Engineer: How does a binder cover a surface where exposed hydrophobic side chains lie right beside acidic ones, which are costly to bury without a partner? That is the problem at this site on human Protein Hikeshi (HIKESHI).

The target sequence is: MFGCLVAGRLVQTAAQQVAEDKFVFDLPDYESINHVVVFMLGTIPFPEGMGGSVYFSYPDSNGMPVWQLLGFVTNGKPSAIFKISGLKSGEGSQHPFGAMNIVRTPSVAQIGISVELLDSMAQQTPVGNAAVSSVDSFTQFTQKMLDNFYNFASSFAVSQAQMTPSPSEMFIPANVVLKWYENFQRRLAQNPLFW

The starting minibinder, 119 residues long, is: TPYAKAMLLRWRAILYRKRGDLEKAIEKLEEALRLNPKDPYAYLSLGKIYRRKGELEKAKEAFERAIEINPDSYLAWYRLARLYEEEGDTEEALKELEEAYELSPENEEIKKELERLEK

Backbone model:
């Protein structure tokens, strides 16, 4: 159905369904999160004329949720990257989650997805600077990251004669992952679009 | 899979309901329930549709089925309470609303409605 990804964390693919048309992901320790990726899983598209409004909710000083509209996912844009750093003190948006979900834990935010008519979504205004990229950019980045890691790591592979008696196994020296990470970070810092 | 088909049918029913084609919405929900008979969200959707059609006994039955499948869902209790309120049965509305409140005491909408009806 939907997925939620934060850098350095396991992807979440099991949204909590809180109504027939509403889904929520919990984001513990949300103050350390700068960006979140929201995407559609698998082959289950929205019905034509529908899409998903994506909200971010954080607890205020009383533990009450403040909801902010981040943007949208649709069949034409099935994934999006949202910047959430700096949103925790913004004004709330009109939102459909009032009767559905109340967060009491001070360190946990939520991503809410509401399935809506596209005409209704067209009248909604996201908070500024939330949306960062298209589905094409996310797909290209992910593919290039995977290809880069695989090519780098496999260039250090050694035969079983060098490492172990099992003839069918290949091994990678322990420092290869760190070398890849440092190289990828350096290239990304020089050109955020090098992928 | 049968469960993926049931989900697509539920989403099509949401589309038909929001466009006002309530008979097609019911048809799709009945198809979905044949594939997944214990789907509380299909019953929640049916309850909303029957309420909108003014078929209040069918709406109550649908919300009660949703509660039977998932009694820990405050949403089914809350919607049943709102239905009783529309009928003017404030005492039964309070009873159902108290169940919803016990399941979600942090919900400001439920708390506000509970306080309003207790006056």
């Amino acid at each position: 159905m939907f997925g939620c990804l934060v850098a350095g964390r396991l992807v979440q693919t099991a949204a909590q369904q809180v109504a027939e048309d509403k889904f929520v992901f919990d984001l513990p320790d949300y103050e350390s999160i700068n960006h979140v990726v929201v995407f559609m899983l698998g082959t289950i598209p929205f019905p034509e004329g529908m899409g998903g409004s994506v909200y971010f909710s954080y607890p205020d000083s009383n533990g009450m949720p403040v909801w902010q509209l981040l943007g949208f996912v649709t069949n034409g844009k099935p994934s999006a990257i949202f910047k959430i750093s700096g949103l925790k003190s913004g004004e709330g948006s009109q939102h459909p989650f009032g009767a559905m979900n109340i967060v009491r834990t001070p360190s946990v935010a939520q991503i809410g997805i509401s399935v809506e008519l596209l005409d209704s979504m067209a009248q909604q205004t996201p908070v500024g600077n939330a949306a960062v990229s298209s589905v094409d950019s996310f797909t290209q980045f992910t593919q290039k990251m995977l290809d880069n890691f695989y090519n780098f790591a496999s260039s250090f592979a050694v035969s079983q004669a060098q490492m172990t008696p099992s003839p069918s196994e290949m091994f990678i020296p322990a420092n290869v992952v760190l070398k890849w990470y440092e190289n990828f970070q350096r290239r990304l810092a020089q050109n955020p679009l090098f992928w | 899979t049968p469960y993926a088909k049931a989900m697509l049918l539920r989403w099509r029913a949401i589309l038909y309901r929001k466009r006002g084609d309530l008979e097609k919405a019911i048809e799709k929900l009945e198809e979905a329930l044949r594939l997944n008979p214990k789907d509380p969200y299909a019953y929640l959707s049916l309850g909303k549709i029957y309420r909108r059609k003014g078929e209040l006994e069918k709406a109550k039955e649908a919300f009660e089925r949703a509660i039977e499948i998932n009694p820990d869902s405050y949403l089914a209790w809350y919607r049943l309470a709102r239905l009783y309120e529309e009928e003017g049965d404030t005492e039964e509305a309070l009873k159902e609303l108290e169940e919803a409140y016990e399941l979600s005491p942090e919900n400001e909408e439920i708390k506000k409605e509970l306080e309003r009806l207790e006056k």

Analyst: All structures and binding effects here are inferred by computation, and none is an experimental observation. In the starting model, binder helix 1 lays M7, L8 and W11 on a hydrophobic patch that includes target F23, I44 and F46. Binder R17 and K18 form salt bridges with target D21, while binder K48 and R79 pair with target E20. Binder Y41 hydrogen-bonds to the backbone of target Q17, and binder Y74, N107 and E109 to the backbone of the target loop around A99.

Engineer: What does M7F/Y74P do, in binder helices 1 and 5?

Analyst: It is predicted to be neutral, so the starting design remains the parent sequence, the best so far on which mutations are made. Binder F7 keeps methionine's contact with target I44 but loses target M1. Proline cannot supply the tyrosine's hydrogen bonds to target A99 and M100. New contacts from binder T1 and A4 to target F171 may compensate.

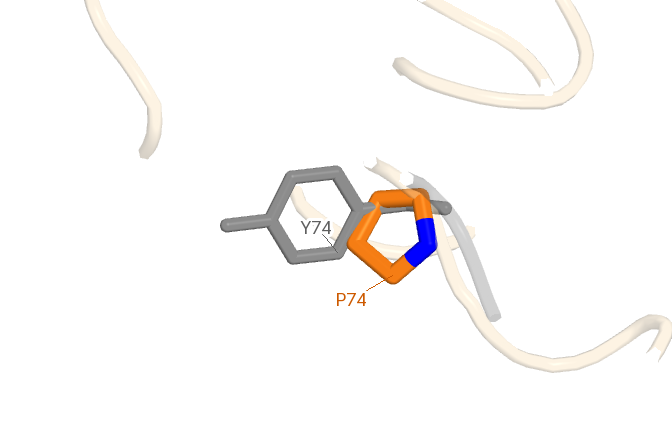
Y74P with the old binder laid onto the new pose, the old side chain gray and the new one orange; target residues, blue in close-ups, are too distant to be drawn here. Only one of the repeated predictions is pictured each time, with dashes for its possible hydrogen bonds; the text counts only contacts that most of the models share.

Engineer: And the design with L8M/K24E/E31K/Y74P/D89R?

Analyst: Predicted binding is essentially unchanged, and nothing is carried forward. Binder M8 only grazes target I44, where leucine packs, and P74 trades the tyrosine's hydrogen bonds for a faint touch on target M100. The three charge reversals have no lasting target contact before or after. A new salt bridge from binder E106 to target R104 may offset the losses.

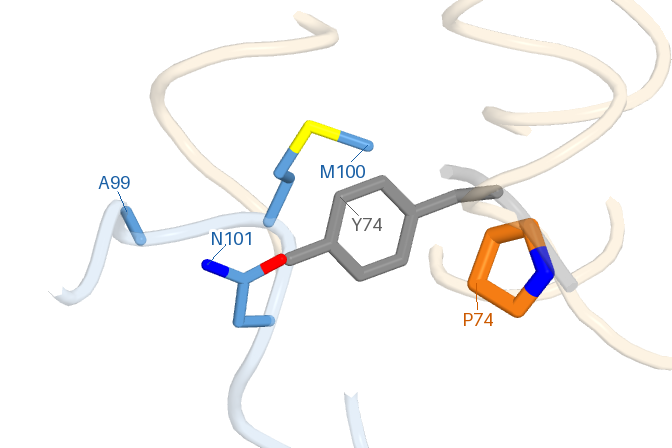
Y74P beside target A99, M100 and N101.

Engineer: What about Y74P alone?

Analyst: It is neutral in the calculation, and the parent sequence stays. The proline rests against target M100 and N101. The tyrosine's hydrogen bonds go, but the backbones of binder D72 and L75 form others with target N101 and A99, which suggests that this loop can be held in several ways.

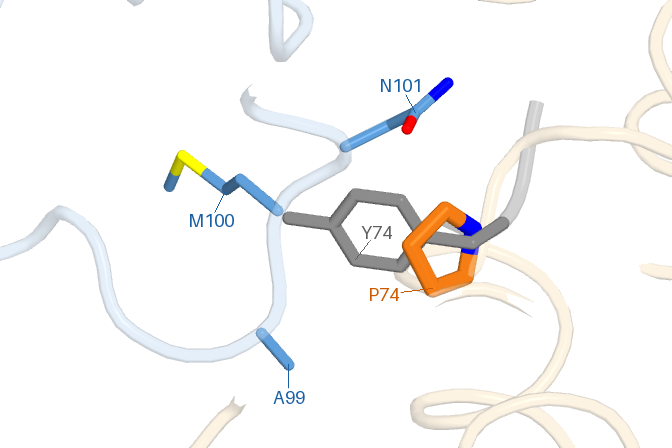
Y74P with target A99, M100 and N101.

Engineer: How does K5R/S45N/E55K/S104A fare?

Analyst: It is strongly disfavored by the calculation and is dropped. No reliable pose emerges, so there are no new contacts to interpret. In the parent sequence, binder S45 in helix 3 lightly touches target E20, and the other three positions have no steady contact. A larger asparagine might disturb the pairing around that glutamate, but this design cannot isolate a cause.

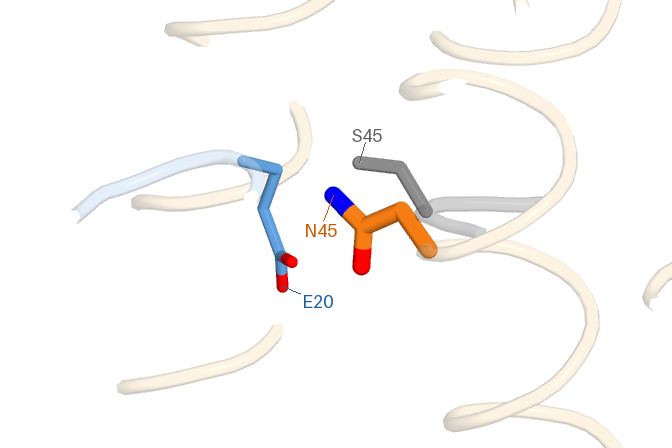
S45N and target E20.

Engineer: What comes of R51K/Y74P/S104A?

Analyst: The set is predicted to be neutral and is not kept. Binder P74 and the loop residue A104, which has no stable contact as serine, both settle against target I102. That nonpolar contact may balance the lost tyrosine hydrogen bonds. Binder position 51, in helix 3, stays off the target with either basic side chain.

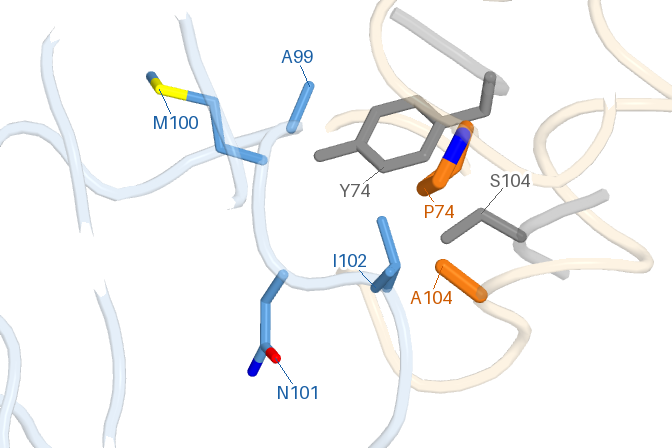
Y74P and S104A with target A99, M100, N101 and I102.

Engineer: And Y3R/A4V/R10M/S104A, mostly in helix 1?

Analyst: Predicted binding is improved, and this becomes the parent sequence. Binder V4 brushes target T43 and I44, where alanine reaches only I44. Binder M10 gives up arginine's marginal contacts with target Q17 and E20, and positions 3 and 104 have no steady contact before or after. Valine adds nonpolar surface near the hydrophobic patch, but such small differences do not explain the gain, and no single mutation can be credited.

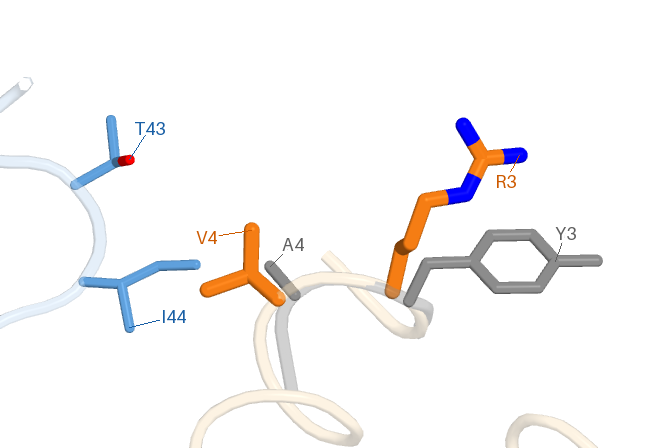
A4V and Y3R with target T43 and I44.

Engineer: On that background, what does S45N/Y74P do?

Analyst: The predicted effect is negative, so the pair is discarded. Binder N45 just reaches target E20, as serine does, while P74 lets go of target A99 and M100. Binder R17 also loses its salt bridge to target D21, and binder M7 moves from target I44 to F23. These changes along helix 1 may contribute, though either mutation could be responsible.

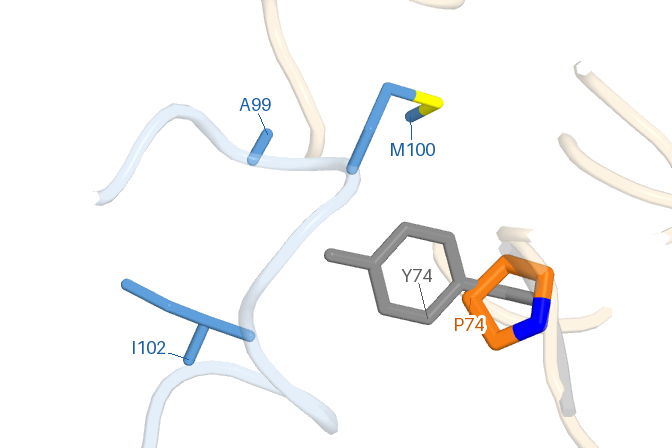
Y74P with target A99, M100 and I102.

Engineer: What about R12W in helix 1?

Analyst: It is predicted to be deleterious, and arginine stays. Tryptophan packs against target P47, which the arginine only skims. However, binder R17 and K18 both lose their salt bridges to target D21, and binder M7 leaves target I44. An aromatic ring suits a proline surface, but here it seems to cost more than it adds.

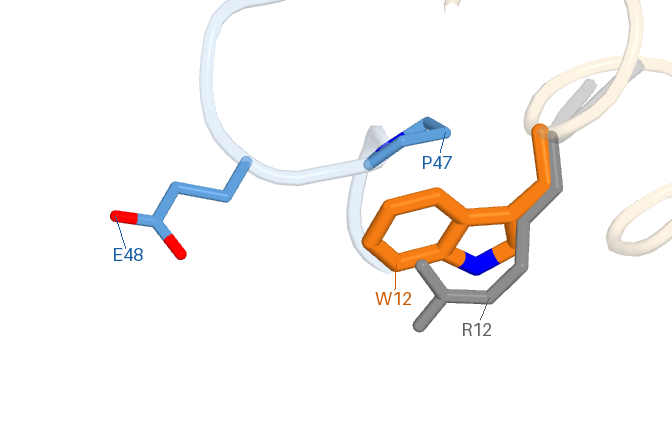
R12W beside target P47 and E48.

Engineer: What does Y74P alone do in the present parent sequence?

Analyst: It is slightly favored by the calculation and is carried forward. The proline contacts target I102 in place of the tyrosine's bonds to A99 and M100. Binder Y78 now lies against target A99, and binder E109 hydrogen-bonds to that residue's backbone. Removing the bulky ring may let these neighbors engage the loop. Since the same mutation is neutral in the starting design, its small benefit appears to depend on context.

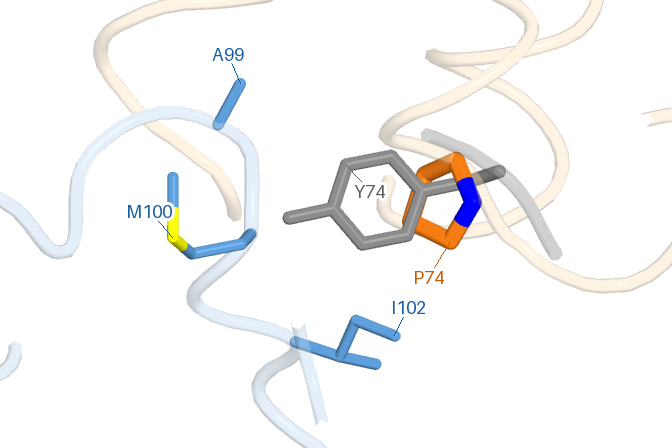
Y74P near target A99, M100 and I102.

Engineer: How does S45N/E55D compare?

Analyst: Predicted binding is reduced, and the parent sequence stands. Binder position 45 still only grazes target E20, and loop position 55 stays out of contact. Yet the pose shifts, separating binder L15 from target M50 and breaking the bridge between binder R17 and target D21. Every design with S45N fares worse, which suggests that a small side chain fits best there, although the mutation never appears alone.

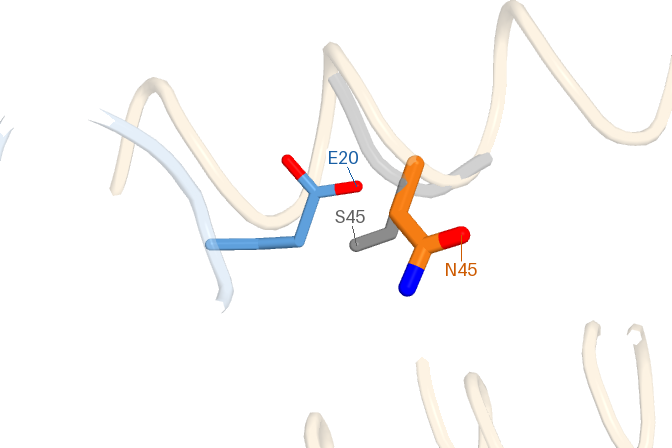
S45N next to target E20.

Engineer: And K18Y in helix 1?

Analyst: The calculation disfavors it, so lysine is retained. Tyrosine preserves the contact with target L117 but has no charge to pair with target D21. The binder shifts, and its R17 loses salt bridges to target E20 and D21. Lysine probably suits this spot because it offers both a slim nonpolar stem and a positive tip.

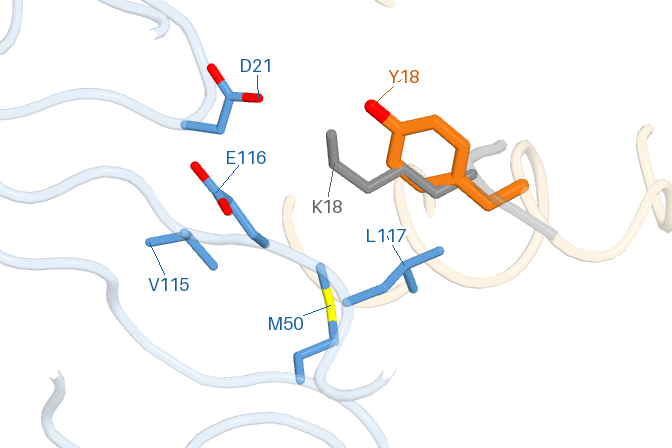
K18Y among target D21, M50, V115, E116 and L117.

Engineer: What happens with K53L in helix 3?

Analyst: Its predicted effect is negative, and it is not adopted. Neither lysine nor leucine has a lasting target contact. Elsewhere, binder R79 loses its salt bridge to target E20, and binder E109 its hydrogen bond to target A99. Those losses may matter, but the contacts do not show how the mutation would cause them.

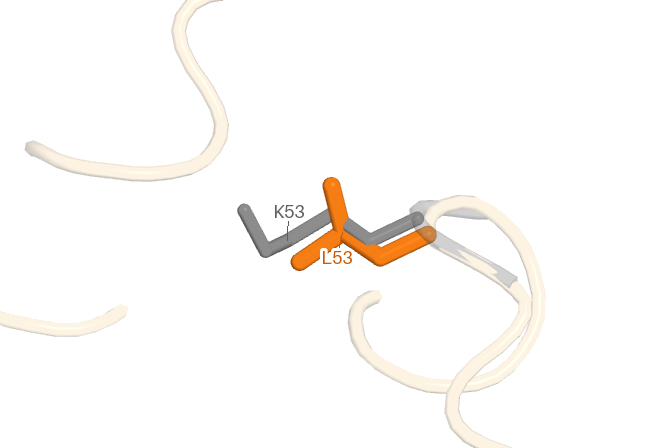
K53L, with no target residue close enough to be drawn.

Engineer: What about L8M/K48R, in helices 1 and 3?

Analyst: The pair is predicted to be beneficial and joins the parent sequence. Binder K48 pairs only with target E20, whereas R48 bridges both E20 and D21, as its broad guanidinium group allows. Meanwhile, binder R17 gives up its bridge to target E20, and binder K18 its bridge to D21. Binder M8 touches target I44 more lightly than leucine does. The arginine offers a plausible explanation, but neither mutation is isolated.

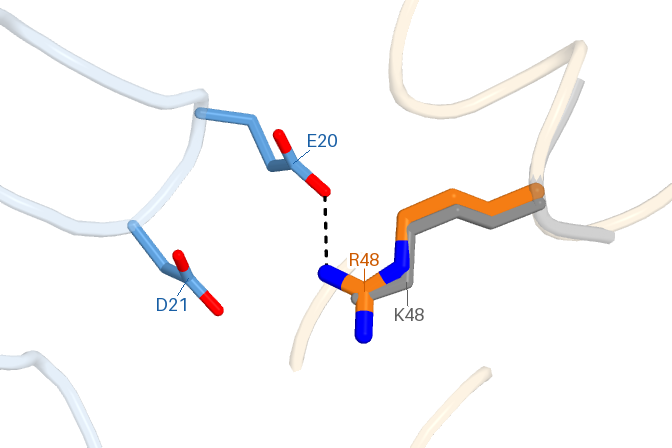
K48R with target E20 and D21.

Engineer: How does K53L behave on this background?

Analyst: Here predicted binding is about unchanged, and lysine stays. The position again has no steady target contact with either residue. Binder R48 loses its bridge to target D21 while binder E106 gains one to target R104, possibly an even trade.

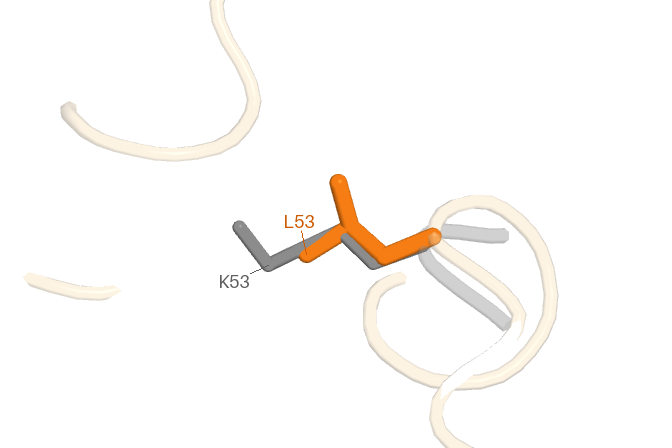
K53L, with no target residue within drawing distance.

Engineer: And R51K/D89R?

Analyst: That design is predicted to be neutral and is not carried forward. Neither binder position, 51 in helix 3 or 89 in a loop, engages the target before or after, which may be why even a charge reversal is tolerated. New contacts from binder L103 to target R104 and from binder N107 to target N101 bring no evident gain.

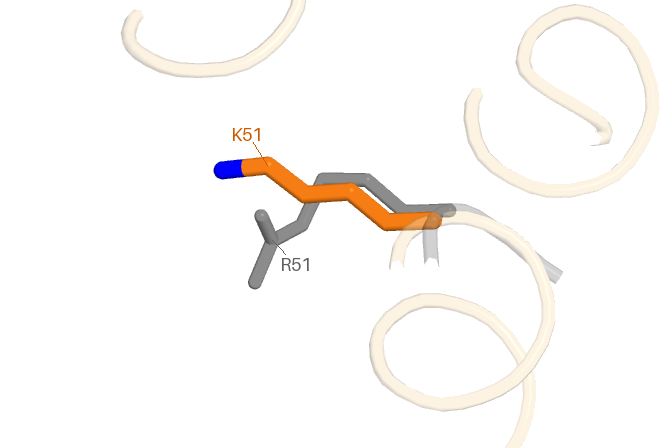
R51K, with no target residue near enough to appear.

Engineer: Which design is best overall?

Analyst: The one carrying Y3R/A4V/L8M/R10M/K48R/Y74P/S104A. Its predicted binding is greatly improved over the start, although confidence in the modelled interface is only moderate.

Its sequence is: TPRVKAMMLMWRAILYRKRGDLEKAIEKLEEALRLNPKDPYAYLSLGRIYRRKGELEKAKEAFERAIEINPDSPLAWYRLARLYEEEGDTEEALKELEEAYELAPENEEIKKELERLEK

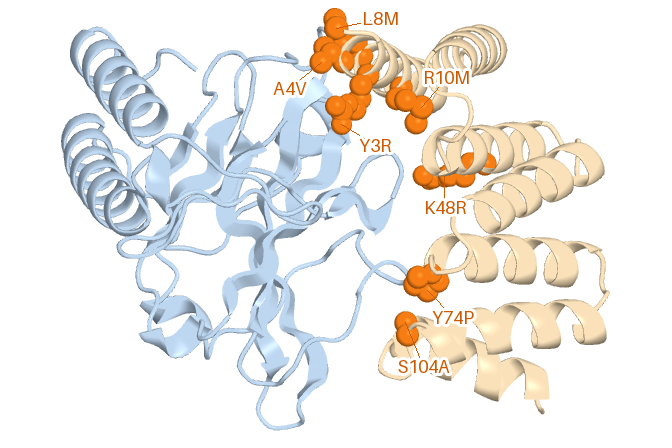
The whole final complex, with the target pale blue, the binder pale orange and the side chains that differ from the start as orange spheres.

Engineer: So what does this target want from a binder?

Analyst: The predictions favor a nonpolar face on helix 1. Binder W11 is its center, contacting target F2, F23, F46 and their neighbors, with binder V4 and M7 on target I44 and binder I14 and L15 on target M50. Binder Y41 adds an aromatic ring and a hydrogen bond at target Q17. W11 and Y41 are never mutated, so their importance is inferred from contacts alone.

Around target E20 and D21, the predictions favor positive side chains: arginine at binder positions 17, 48 and 79, and lysine at 18, with a small serine at 45. The target loop from G98 to M100 is held by packing from binder L75 and Y78 and by hydrogen bonds from binder N107 and E109 to its backbone. Proline at binder position 74, taken alone, is neutral or slightly helpful.

The calculations argue against tryptophan at binder position 12, tyrosine at 18 and probably asparagine at 45, while leucine at 53 is neutral at best. Every disfavored design with an interpretable pose loses a salt bridge to target E20 or D21. Such a loss is sometimes tolerated, but the predictions favor keeping both acids well paired over adding packing elsewhere.